Fitting a nanobody loop to a strand of Hfq

An exposed beta strand poses a double chemical problem: its backbone needs hydrogen-bond partners, while its side chains offer a mixture of greasy and polar surfaces. Here the strand belongs to the RNA-binding protein Hfq from Paenibacillus, and the binder is a nanobody. All structures and outcomes below come from computation, and no affinity is measured.

Target sequence: MAPTKAELIQDRRLNTLRKNRAICTIIIMNGARIKGTIDAFDKFVVLIRESKSKQYLIYKHAISTIVTDTAVEFDS

Starting nanobody: QVQLVESGGGLVQAGGSLRLSCAASGATRGIKMMTWFRQAPGKEREFVAAVNLKDGSTTYLPSVKGRFTISRDNAKNTVYLQMSSLKPEDTAVYYCGGLAPVPGSLLVEIIYWGQGTQVTVSS

Numbering is sequential along each chain, with no antibody scheme applied. The binder's CDR3 loop runs along the strand, with Leu107, Glu109 and Ile111 making backbone hydrogen bonds to target Tyr59, Leu57 and Gln55, respectively. Every edit is in the binder, and each mutant is built from and compared with the running best, initially the starting nanobody.

What does L107Y/Y112N do? Predicted affinity is lower. Binder Leu107 rests against target Tyr59, His61 and Ala62, and binder Tyr112 against target Lys54. The mutant enlarges the first and shrinks the second, but its placement is too uncertain to show which edit matters.

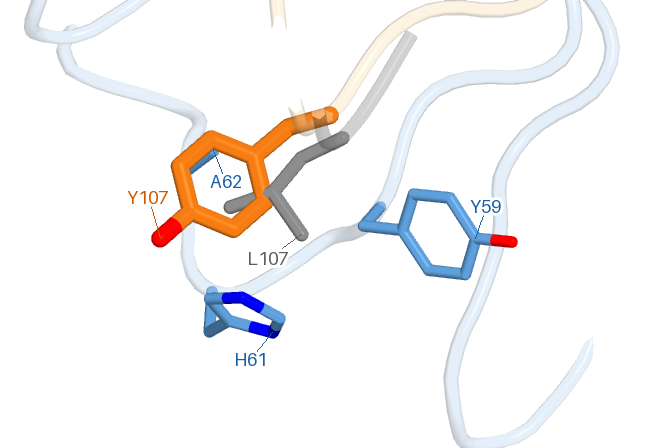
L107Y near target Tyr59, His61 and Ala62, with the old side chain gray, the new one orange and target residues blue. The close-ups each come from a single predicted structure, whose polar contacts are dashed; the description keeps to bonds found in a majority of the models.

How does V108W fare? It is expected to be a much weaker binder. Binder Val108 nestles among target Ile28, Ile34, Tyr56 and Ile58. No reliable complex emerges with tryptophan, whose large ring system plausibly overfills this hydrophobic patch.

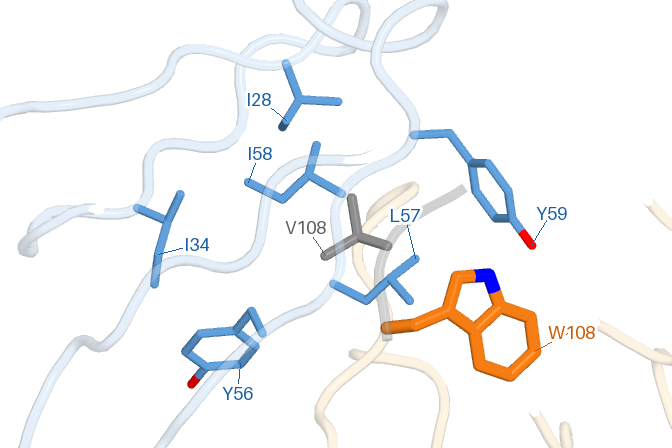
V108W amid target Ile28, Ile34, Tyr56 and Ile58.

What follows from E109V/I110W? Predicted affinity decreases sharply. Binder Glu109 pairs with the backbone of target Leu57, and binder Ile110 lies against target Lys54 and Tyr56. Tryptophan may be too bulky there, but the mutant's position is unresolved and neither edit is isolated.

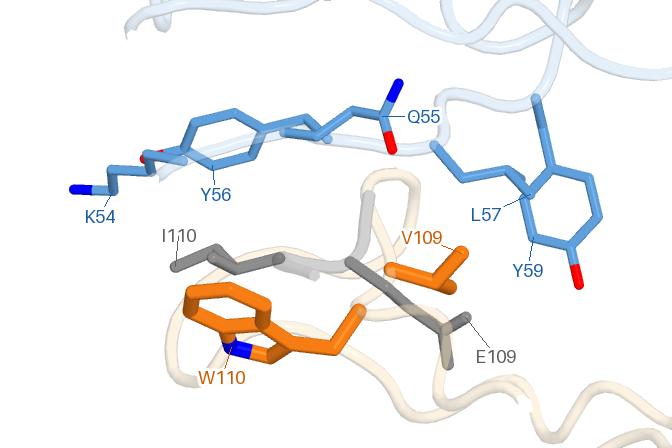
E109V/I110W beside target Lys54, Tyr56 and Leu57.

And I110V? Predicted affinity is about the same. Valine still reaches target Lys54 and Tyr56, so isoleucine's extra carbon appears dispensable. The running best keeps Ile110.

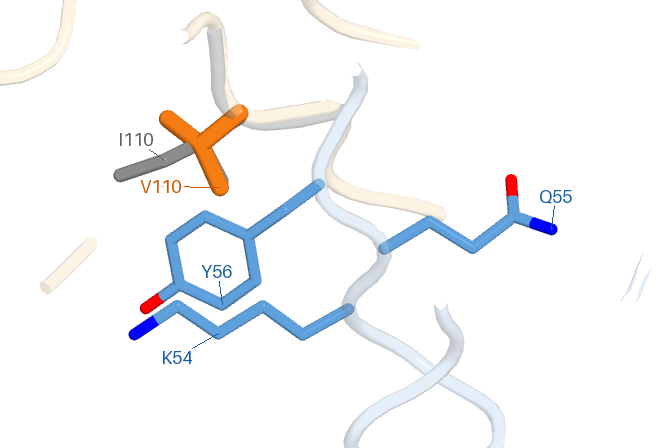
I110V beside target Lys54, Gln55 and Tyr56.

Where does L107I/Y112M rank? It is far inferior by the score, and its docking is uncertain. Isoleucine branches closer to the backbone than leucine, which could alter the fit against target Tyr59, while methionine removes the ring beside target Lys54. Either change could be responsible.

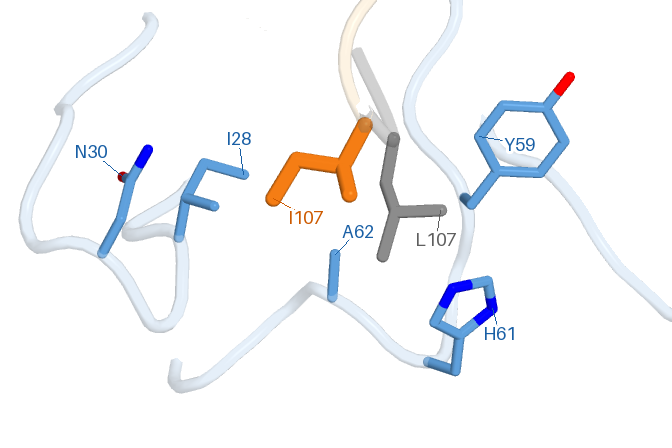
L107I near target Tyr59, His61 and Ala62.

What does Y112N do alone? It is expected to hurt greatly, and no dependable pose remains. Tyrosine's broad ring can cover the hydrocarbon stem of target Lys54, which short, polar asparagine probably cannot. The contacts do not explain why the drop is smaller when L107Y is also present.

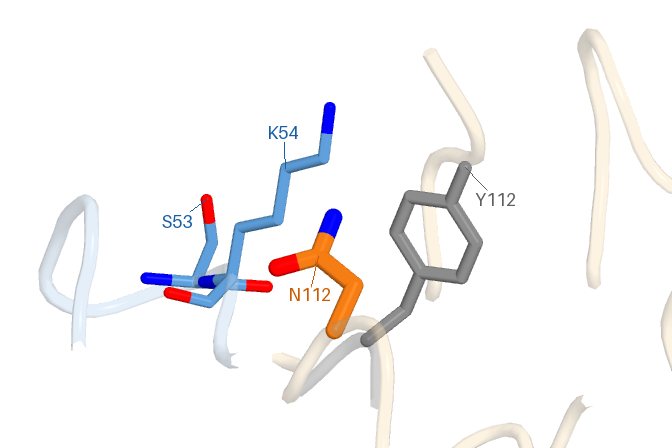
Y112N, overlaid on the earlier design's pose, near target Ser53 and Lys54.

What about E109L? Predicted affinity is higher. Leucine keeps the backbone hydrogen bond to target Leu57 and also presses against that residue, as glutamate does not. Replacing a charge with hydrocarbon beside a greasy neighbor is the likely benefit. This mutant becomes the running best.

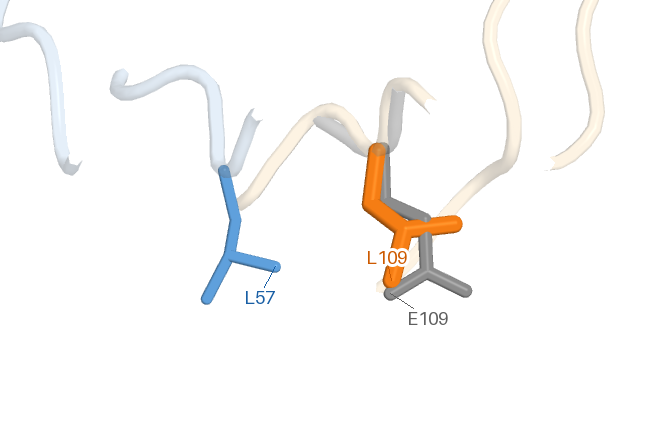
E109L beside target Leu57.

How does L107V/L109R/I111L compare? It is expected to be a far weaker binder. The edits shorten the side chain beside target Tyr59, put a charge beside target Leu57 and reshape the residue touching target Gln55. All are strand-pairing positions, and without a trustworthy pose their effects cannot be separated.

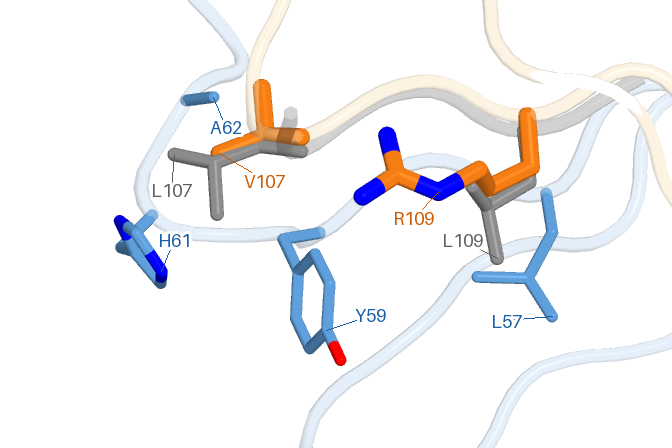
L107V and L109R near target Leu57, Tyr59, His61 and Ala62.

What happens with L107F/L109T/I111V? Predicted affinity is much lower, although the backbone hydrogen bonds at these positions survive. Binder Phe107 touches target Tyr59 and Ala62 but not His61, Thr109 gives up the packing against target Leu57, and Val111 still meets target Gln55. Side-chain fit seems to matter beyond backbone pairing, though no edit can be singled out.

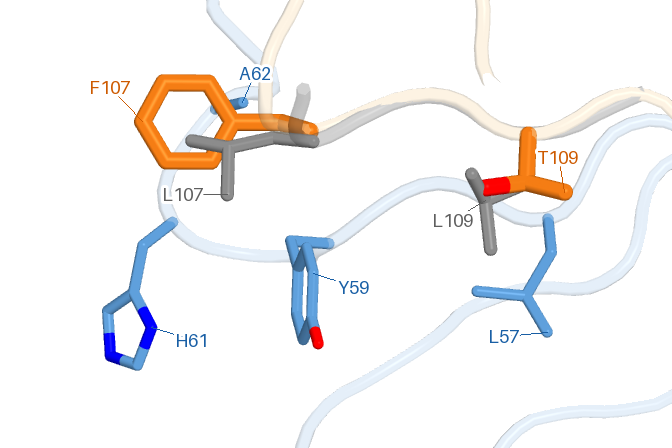
L107F and L109T near target Leu57, Tyr59, His61 and Ala62.

What is the effect of K32N/I110T? Predicted affinity decreases steeply. Binder position 32, in CDR1, has no lasting contact with Hfq before or after, and Thr110 still touches target Lys54 and Tyr56. The contacts alone do not explain the drop.

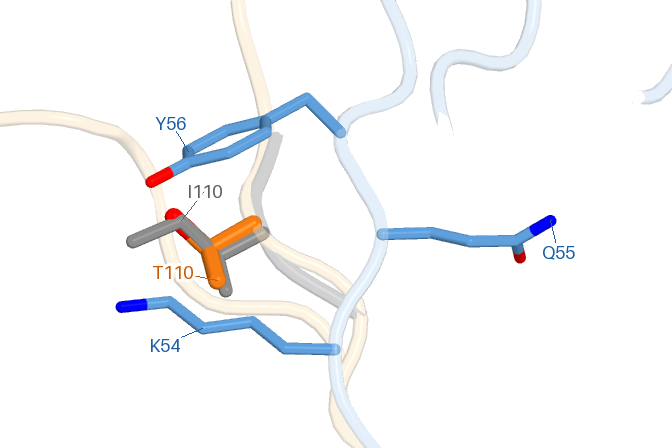
I110T beside target Lys54, Gln55 and Tyr56.

And I110T by itself? It is expected to hurt badly, so the drop does not require K32N. The complex is now poorly defined. Threonine resembles the tolerated valine with a hydroxyl in place of a methyl, suggesting that, in this version of the loop, polarity beside target Tyr56 is costly.

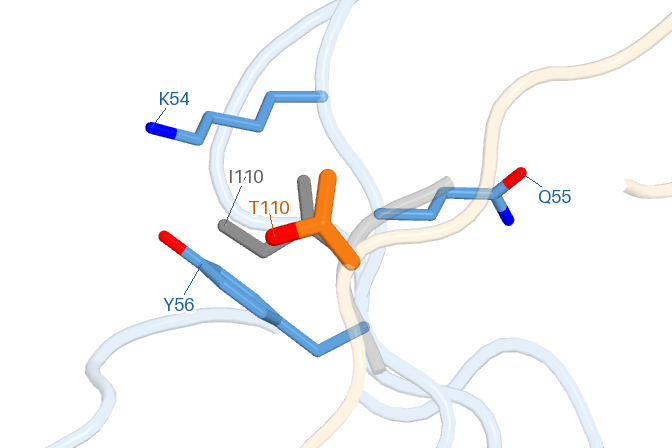
I110T near target Lys54, Gln55 and Tyr56.

How does G104D/L109P/Y112D turn out? It is far inferior by the score, with no settled pose. Proline lacks the amide hydrogen used in pairing with target Leu57. The aspartates replace a flexible glycine grazing target Asn30 and the ring beside target Lys54. Any of these could contribute.

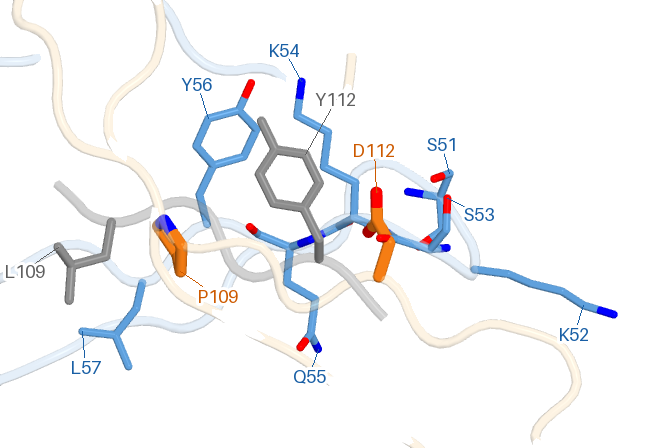
L109P and Y112D, overlaid on the earlier design's pose, along target Ser51 to Leu57.

What comes of V102F/L106P/I110T? Predicted affinity increases, and all three edits enter the running best. Binder Val102 touches only target Tyr56, whereas phenylalanine also reaches target Ala32 and Ile34. Pro106 makes no persistent contact but may stiffen the loop, and Thr110 stays against target Lys54 and Tyr56. Wider hydrophobic coverage is a plausible reason, though V102F is not tested alone. The cost of threonine evidently depends on, or is outweighed by, the accompanying edits.

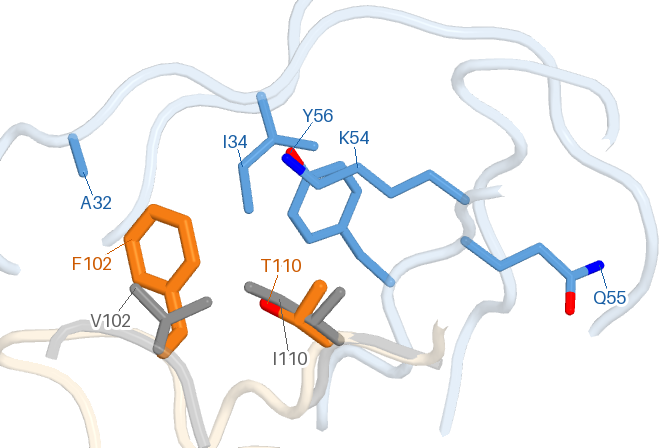
V102F and I110T near target Ala32, Ile34, Lys54 and Tyr56.

What does M33K do? Predicted affinity is essentially unchanged. Neither methionine nor lysine at this binder CDR1 position consistently touches Hfq, which fits the neutral result. Met33 stays.

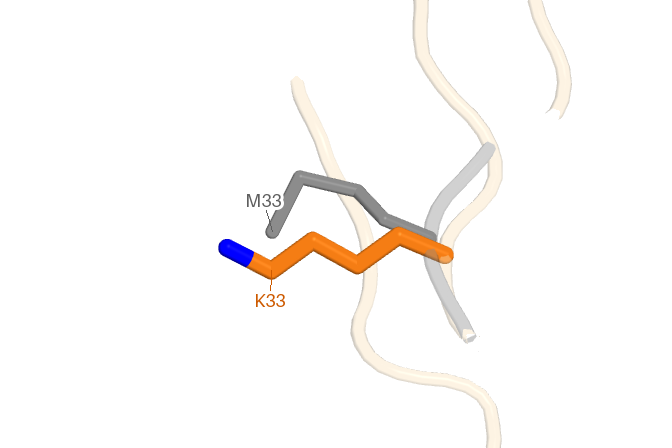
M33K, with no target residue close enough to be drawn.

How does P101L/L109I perform? It is expected to be a stronger binder and becomes the running best. Binder Ile109 keeps leucine's hydrogen bond and packing with target Leu57, while position 101 stays out of regular contact. These contacts do not account for the gain. Isoleucine's preference for strands, or a loop relaxed by losing proline, might contribute.

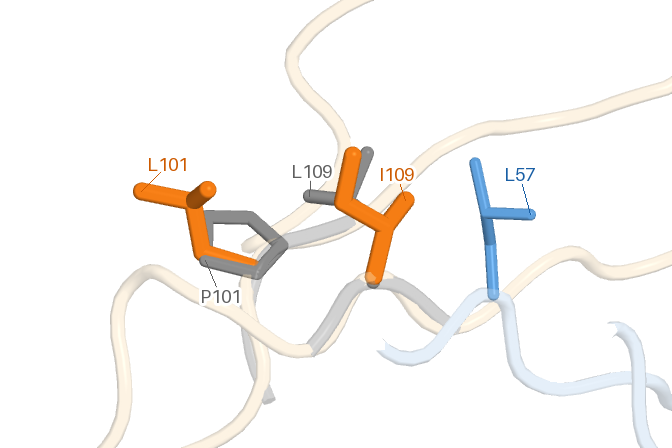
P101L/L109I with target Leu57.

What about P103Q/S105N/I109L? It is roughly level by the score and is not carried forward. Binder position 103 trades a glancing touch on target Asn30 for one on Ala32, Asn105 skims target Ile28 and Asn30 as serine does, and Leu109 holds target Leu57. Elsewhere, binder Phe102 loses target Ala32 and Gly104 loses its hydrogen bond to target Asn30, at no apparent net cost.

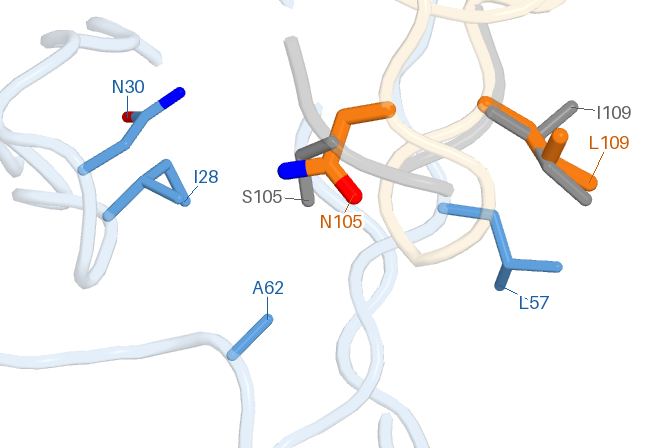
S105N and I109L near target Ile28, Asn30, Leu57 and Ala62.

And S105N/I109L? Predicted affinity is lower. Binder Asn105 now leans on target Ile28, and Leu109 preserves the contacts with target Leu57. An amide against hydrocarbon may be a poor match, or isoleucine may suit the strand better. The contacts settle neither this nor why including P103Q offsets the loss.

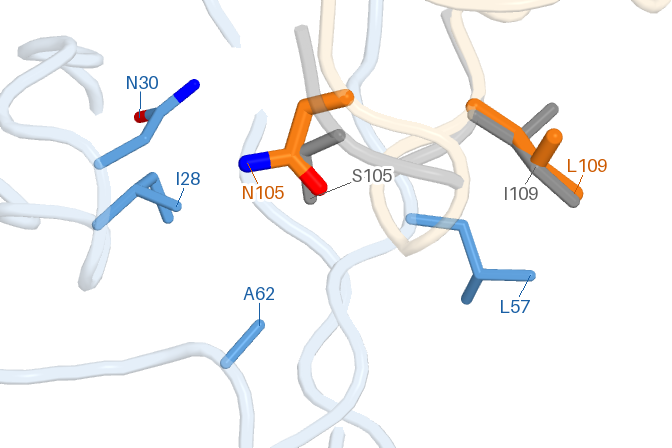
S105N/I109L with target Ile28, Asn30, Leu57 and Ala62.

The overall best design carries P101L/V102F/L106P/E109I/I110T relative to the start. Its predicted affinity is far higher, and its interface is modelled with confidence.

Final nanobody: QVQLVESGGGLVQAGGSLRLSCAASGATRGIKMMTWFRQAPGKEREFVAAVNLKDGSTTYLPSVKGRFTISRDNAKNTVYLQMSSLKPEDTAVYYCGGLALFPGSPLVITIYWGQGTQVTVSS

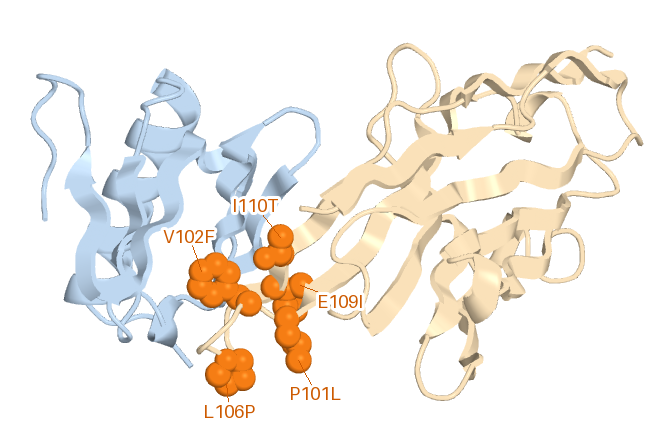
The final complex, with Hfq pale blue, the nanobody pale orange and the side chains that differ from the start as orange spheres.

Against this target, the predictions favor an extended binder strand whose residues 107, 109, 111 and 113 hydrogen-bond to the backbone of target Tyr59, Leu57, Gln55 and Ser53. Along it, they favor leucine at 107 against target Tyr59 and Ala62, compact valine at 108 against target Ile28 and Ile58, and isoleucine or leucine at 109 against target Leu57. The best design also keeps Ile111 against target Gln55 and the ring of Tyr112 against target Lys54, and its Phe102 covers target Ala32, Ile34 and Tyr56. Position 110 appears to suit a modest, branched side chain, with threonine faring well only in designs that also carry Phe102 and Pro106.

The clearest things to avoid are tryptophan at 108 and asparagine at 112. Tryptophan at 110, substitutions at 107 or 111, and arginine, threonine or proline at 109 also look unfavorable, but that evidence comes only from combined edits.